# Substitutions in a nanobody designed against an MqsA family antitoxin

The target is a type II toxin-antitoxin system MqsA family antitoxin, possibly a single domain of it.

Target sequence: MKCVICKNGETKPGRATVTLERQETTLVIKNVPAEVCANCGEEYVDEKAASRLLKTAEEVAQRGVQVDVRSYEAA

Starting nanobody: EVQLVESGGGLVQPGGSLRLSCAASGSFISIFSNAWYRQAPGKGRELVAGIDRNGRTYYADSVKGRFTISRDNAKNTLYLQMNSLRPEDTAVYYCAFISPRAEDGGPYYYWGQGTLVTVSS

Structure prediction before any mutation:
Amino acid sequence: MKCVICKNGETKPGRATVTLERQETTLVIKNVPAEVCANCGEEYVDEKAASRLLKTAEEVAQRGVQVDVRSYEAA
Amino acid sequence: EVQLVESGGGLVQPGGSLRLSCAASGSFISIFSNAWYRQAPGKGRELVAGIDRNGRTYYADSVKGRFTISRDNAKNTLYLQMNSLRPEDTAVYYCAFISPRAEDGGPYYYWGQGTLVTVSS
Repeated sequence: MKCVICKNGETKPGRATVTLERQETTLVIKNVPAEVCANCGEEYVDEKAASRLLKTAEEVAQRGVQVDVRSYEAA
Repeated sequence: EVQLVESGGGLVQPGGSLRLSCAASGSFISIFSNAWYRQAPGKGRELVAGIDRNGRTYYADSVKGRFTISRDNAKNTLYLQMNSLRPEDTAVYYCAFISPRAEDGGPYYYWGQGTLVTVSS
């Protein structure tokens, strides 16, 4: 898609590292699928990936884990 | 069920300052690209400032040097500091979270309700 922030580039398939913080829990998820702008580098996480990340963060926080680092594809 | 609520708008004199806040719930601000848009009466909605997931910022030329976008991931809140305000900055300001649509990869926007900023003597 055309980048909606810089308006000068097109996005291409890529990967992003997403860090989610809530209270005392930090979750870092590597290799999240994203659309990455070739001009400005803006990373766009689609709605499907975003929903999965939210569910993961809720499960990790429920277990009382303070720090968790994982790969999106590590199933 | 992403919900965005803007606040901090109001009436201010030219040269004044305001700080807008956008409180997010139902998801994490750090998952999305974040931006502030504005819409003046009779005009289209225009991008004012953006912040990427790595903290890199972007500003419209009309506000560069006067406005500062920032966020606090722990508070799940996006901010816009507006300095040296001018009458042409009068608009409803919206925060937005941006995600590609699953069906066609085009941009999908989560919008707040907007907060009115009026710059007038």

All structures here are computed, as is every verdict on binding, and nothing is measured. Residues are numbered sequentially along each chain, not by an antibody scheme.

The starting design is the first running best. Its CDR1 lies against target Leu20 and the helix carrying Ala50 and Leu54. CDR2 sits by target Glu42, Glu43 and Ile5, while CDR3 reaches the target's N-terminus and the stretch from Tyr44 to Glu47.

## Arg53Tyr

Problem: How does Arg53Tyr in CDR2 affect the ranking?

Solution: The variant ranks lower. The arginine forms a salt bridge with target Glu43, hydrogen-bonds to the Thr17 backbone and packs against Val18 and Val45. Tyrosine yields no reliable pose, plausibly because it cannot supply the positive charge.

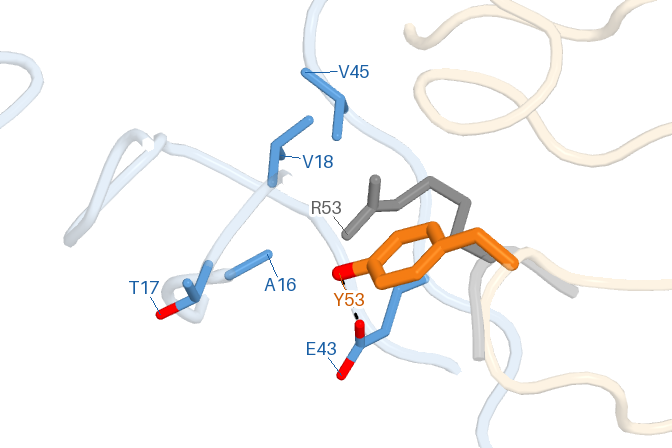
Arg53Tyr beside target Thr17, Val18, Glu43 and Val45, with the old side chain gray, the new one orange and target residues blue. Only one of the repeated predictions is pictured each time, with dashes for its possible hydrogen bonds; the text goes by what most predictions agree on, which may be fewer bonds.

## Ile51Val + Tyr58Phe

Problem: What follows from Ile51Val + Tyr58Phe, both in CDR2?

Solution: The pair ranks about level. Either residue at 51 only grazes target Glu42. Phe58 keeps the packing on target Ile5 and adds Cys40, so the tyrosine hydroxyl appears dispensable.

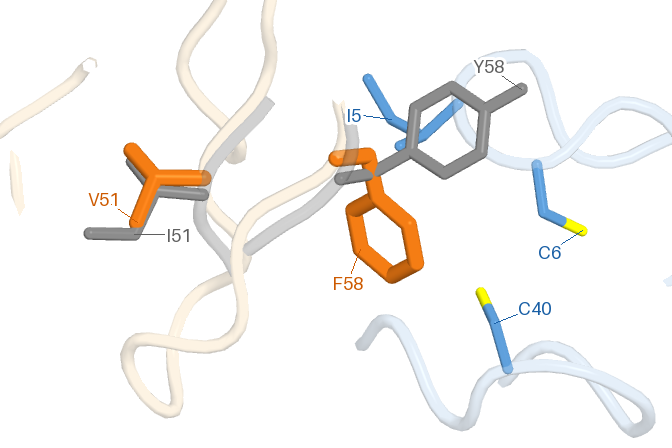
Tyr58Phe and Ile51Val, shown with target Ile5, Cys6 and Cys40.

## Ile98Asp

Problem: What does Ile98Asp in CDR3 do?

Solution: The variant is predicted to bind worse. Isoleucine rests on target Val4 and Tyr44, whereas aspartate leaves the placement uncertain. Burying a carboxylate against these hydrophobic side chains is probably costly.

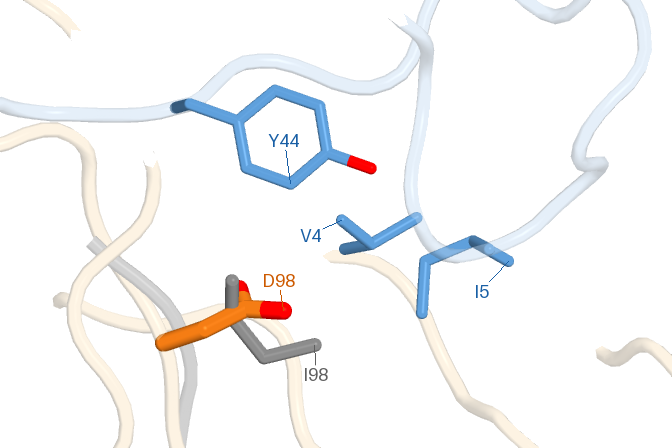
Ile98Asp near target Val4, Ile5 and Tyr44.

## Ile31Lys

Problem: How does Ile31Lys in CDR1 fare?

Solution: It comes out far behind in the prediction. Isoleucine nestles among target Leu20, Val45, Ala50 and Leu53, and with lysine no dependable pose emerges. This nonpolar patch likely offers nothing to compensate a buried charge.

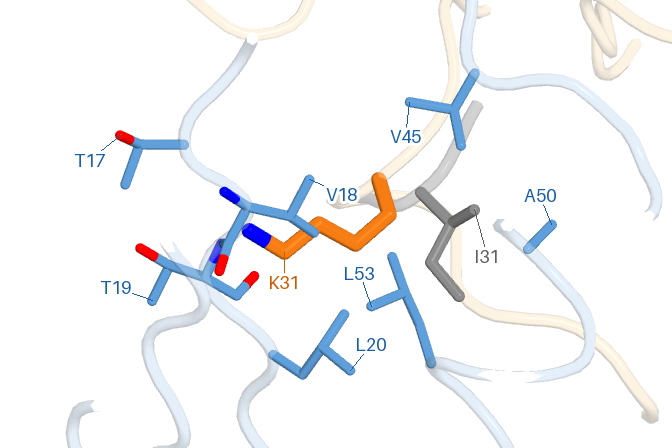
Ile31Lys, with the variant overlaid on the earlier design's pose, among target Leu20, Val45, Ala50 and Leu53.

## Gly105Ala

Problem: How does Gly105Ala in CDR3 compare?

Solution: Predicted binding is essentially unchanged. Glycine hardly reaches target Met1, and alanine leans on target Glu35. The added methyl seems to fit without contributing much.

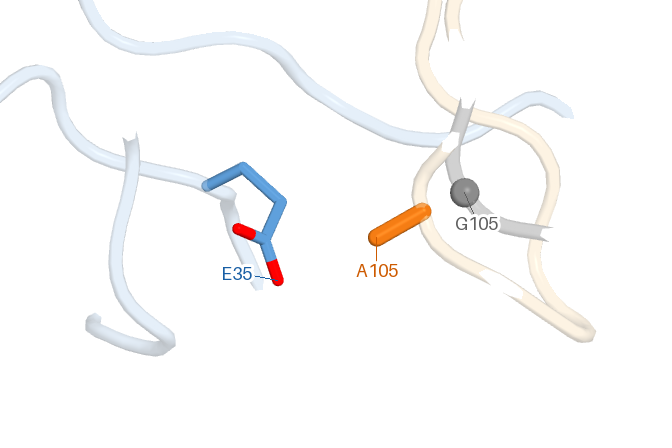
Gly105Ala next to target Glu35.

## Ala35Pro

Problem: Where does Ala35Pro in CDR1 rank?

Solution: It roughly ties with the running best. Proline packs on target Ile5, which alanine only brushes, while binder Asp52 loses its packing on target Glu42. The two changes may offset each other.

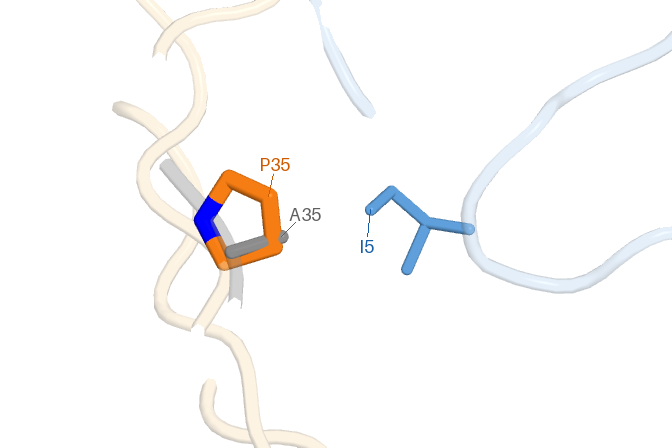
Ala35Pro beside target Ile5.

## Arg53Trp

Problem: What is expected of Arg53Trp in CDR2?

Solution: The variant is expected to be a weaker binder. Like tyrosine, tryptophan gives no trustworthy pose. Aromatic bulk apparently cannot replace arginine's salt bridge to target Glu43 and hydrogen bond to the Thr17 backbone.

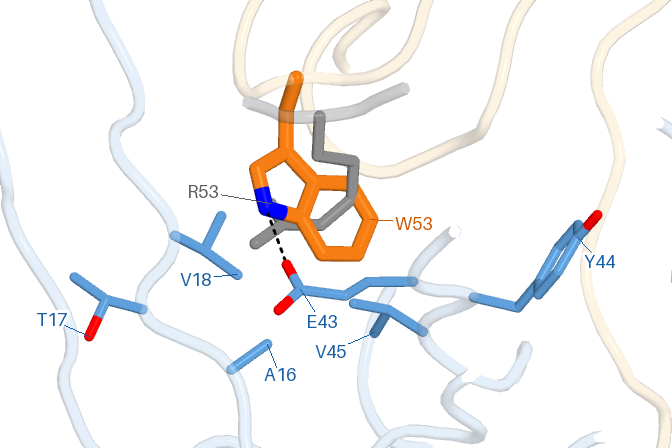
Arg53Trp with target Thr17, Val18, Glu43 and Val45.

## Asp52Tyr

Problem: What does Asp52Tyr in CDR2 do?

Solution: It ranks higher and becomes the running best. Aspartate holds a negative charge close to target Glu42. Tyrosine packs on that glutamate and also on Ile5 and Cys40, so relieved repulsion and broader packing probably both help.

Binder Arg53 gains packing and a backbone hydrogen bond with target Glu42 but leaves Val18 and Val45. Binder Ser33 loses its hydrogen bond to the target's Glu43 backbone.

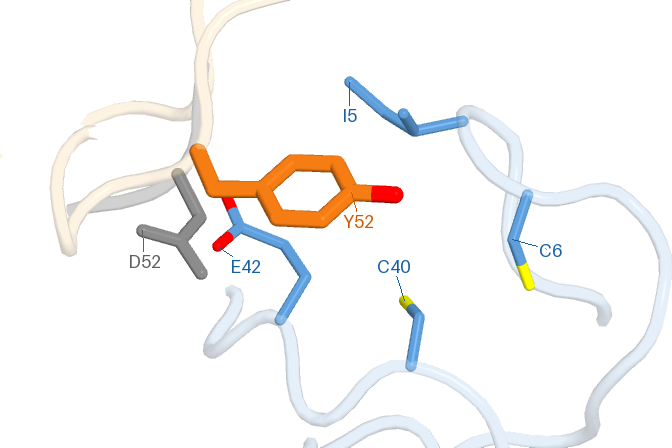
Asp52Tyr among target Ile5, Cys6, Cys40 and Glu42.

## Gly26Leu + Pro107Arg

Problem: How does Gly26Leu in CDR1 fare together with Pro107Arg in CDR3?

Solution: The prediction hardly moves. Leu26 packs on target Leu54, which glycine scarcely reaches. Arg107 finds no stable contact, giving up proline's packing on target Met1 and Val4. A gain may cancel a loss, but neither substitution is tested alone.

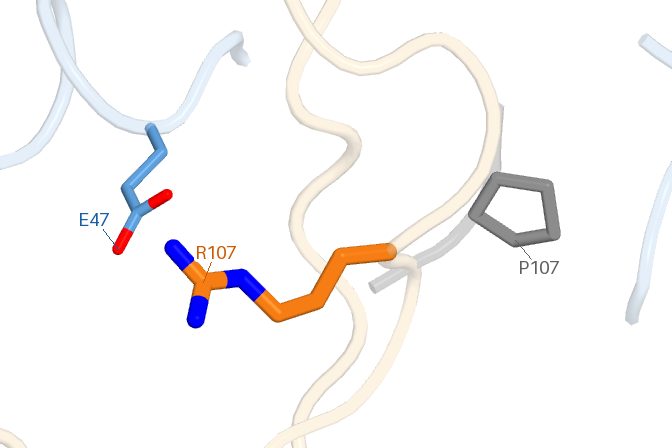
Pro107Arg near target Glu47, with the old binder overlaid on the new pose.

## Phe28Asp + Asn34Tyr

Problem: What comes of Phe28Asp + Asn34Tyr in CDR1?

Solution: The pair comes out behind in the prediction. Phenylalanine covers target Leu20, Arg22, Leu54 and Ala57. Aspartate keeps Leu20 and forms a salt bridge with Arg22, but loses both helix contacts. Binder position 34 stays at the fringe of target Ile5. Lost hydrophobic cover is a plausible cause, although Tyr34 may share responsibility.

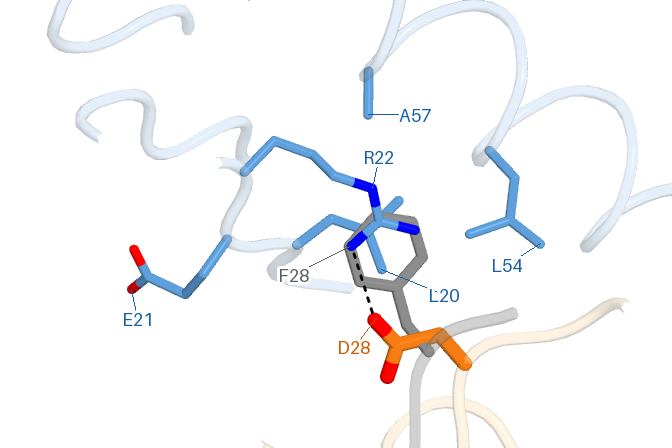
Phe28Asp with target Leu20, Arg22, Leu54 and Ala57.

## Tyr58His

Problem: How does Tyr58His in CDR2 compare?

Solution: It is predicted to bind better and is carried forward alongside Tyr52. Histidine keeps the packing on target Ile5 and adds a hydrogen bond to its backbone. Neither tyrosine nor the earlier phenylalanine makes that bond, which likely explains the gain.

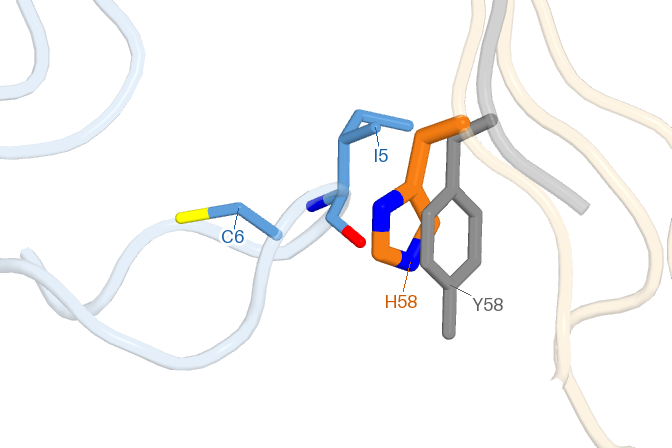
Tyr58His beside target Ile5 and Cys6.

## Phe28Tyr + Pro100Val

Problem: What is the effect of Phe28Tyr in CDR1 with Pro100Val in CDR3?

Solution: The variant comes out ahead in the prediction, and both substitutions join the running best. Tyr28 retains all of phenylalanine's packing and adds a hydrogen bond to target Arg22.

Val100 keeps target Met1 and Tyr44, trades Asp46 for Glu35, and makes backbone-to-backbone hydrogen bonds with both Val45 and Glu47, where proline bonds only to Glu47. Valine has the backbone NH that proline lacks, which may allow this. The credit cannot be divided between the substitutions.

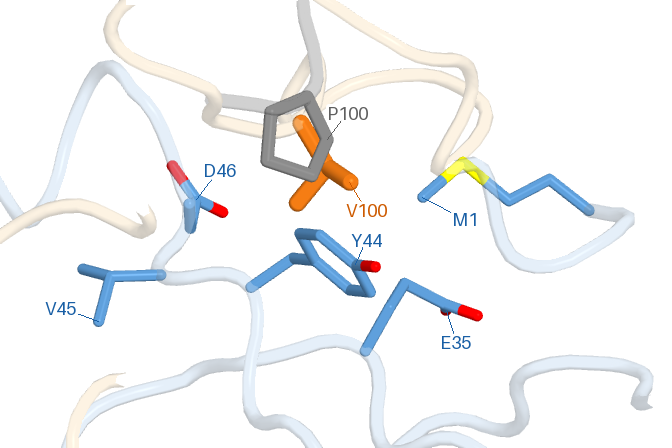
Pro100Val with target Met1, Glu35, Tyr44, Val45 and Asp46.

## Gly106Glu

Problem: Where does Gly106Glu in CDR3 rank?

Solution: It ranks about the same. Both residues merely skim target Met1, suggesting that the new charge stays peripheral. Binder Ala102 exchanges packing on target Lys48 for a backbone hydrogen bond with Asp46.

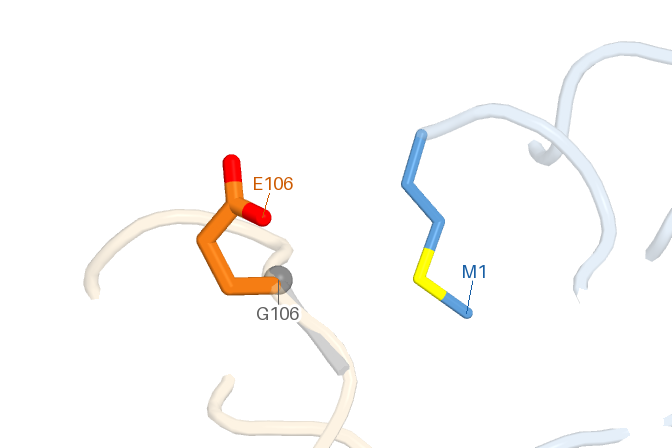
Gly106Glu near target Met1.

## Tyr28Thr + Tyr52Pro

Problem: What is expected of Tyr28Thr in CDR1 with Tyr52Pro in CDR2?

Solution: The result is expected to be a weaker binder. Thr28 only grazes target Leu54, giving up the ring's packing and the hydrogen bond to Arg22. Pro52 keeps target Glu42 but loses Ile5 and Cys40. Either loss, or both, could account for the decline.

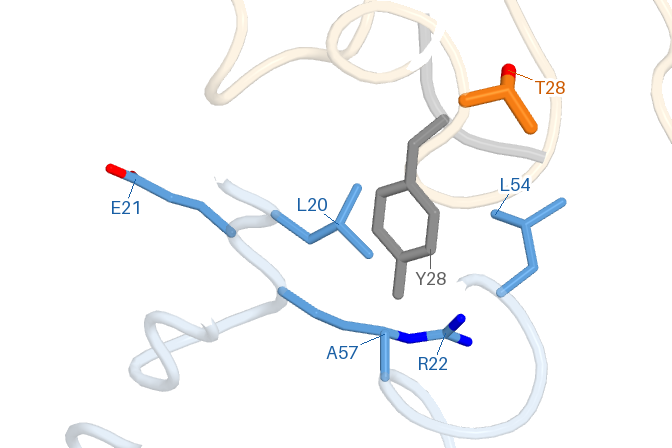
Tyr28Thr with target Leu20, Arg22, Leu54 and Ala57.

## Phe32Tyr

Problem: What does Phe32Tyr in CDR1 do?

Solution: Predicted binding holds steady. Both rings lie on target Ala50, and the hydroxyl finds no partner on the target.

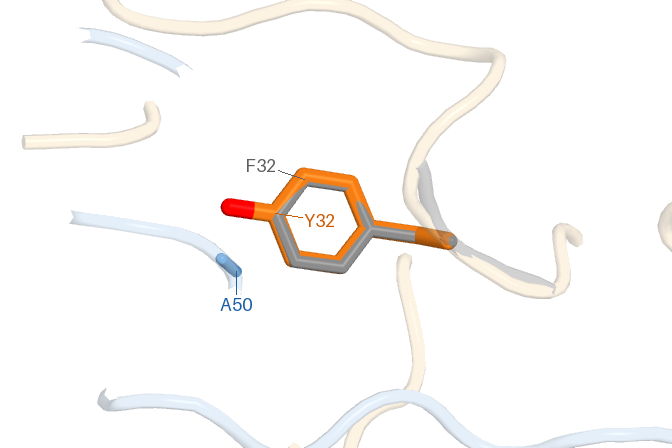
Phe32Tyr against target Ala50.

## Ser99Asp

Problem: How does Ser99Asp in CDR3 fare?

Solution: It comes out about even in the prediction. Aspartate packs on target Glu47 as serine does, but brings like charges together. Contacts elsewhere shift both ways, including a new backbone hydrogen bond from binder Ser27 to target Arg22. They do not clearly explain why the charge is tolerated.

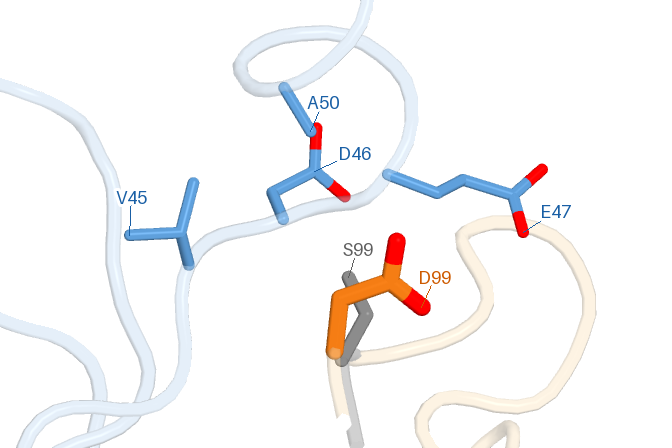
Ser99Asp with target Val45, Asp46, Glu47 and Ala50.

## The resulting design

The overall best carries Phe28Tyr + Asp52Tyr + Tyr58His + Pro100Val. It ranks far higher than the start, and its predicted interface is of moderate confidence.

Final sequence: EVQLVESGGGLVQPGGSLRLSCAASGSYISIFSNAWYRQAPGKGRELVAGIYRNGRTHYADSVKGRFTISRDNAKNTLYLQMNSLRPEDTAVYYCAFISVRAEDGGPYYYWGQGTLVTVSS

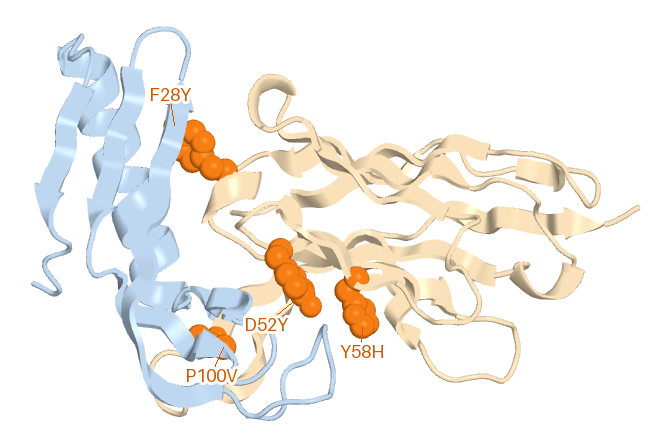
The whole final complex, with the target pale blue, the binder pale orange and side chains that differ from the start as orange spheres.

## What this target wants from a binder

The predictions favor hydrophobic side chains at binder position 31, against target Leu20, Val45 and Ala50, and at 98, against target Val4, Ile5 and Tyr44. Isoleucine serves at both, and a charge at either is best avoided, above all lysine at 31.

Near the target's acidic pair, they favor arginine over an aromatic at binder position 53 to pair with Glu43, and tyrosine over aspartate at 52 beside Glu42. Histidine at binder position 58 combines packing on target Ile5 with a hydrogen bond to its backbone.

On evidence from paired substitutions only, they also favor an aromatic ring at binder position 28, spanning target Leu20, Arg22, Leu54 and Ala57, and valine at 100, bonding to the target backbone at Val45 and Glu47. The substitutions tried at binder positions 32, 35, 99, 105 and 106 make little predicted difference.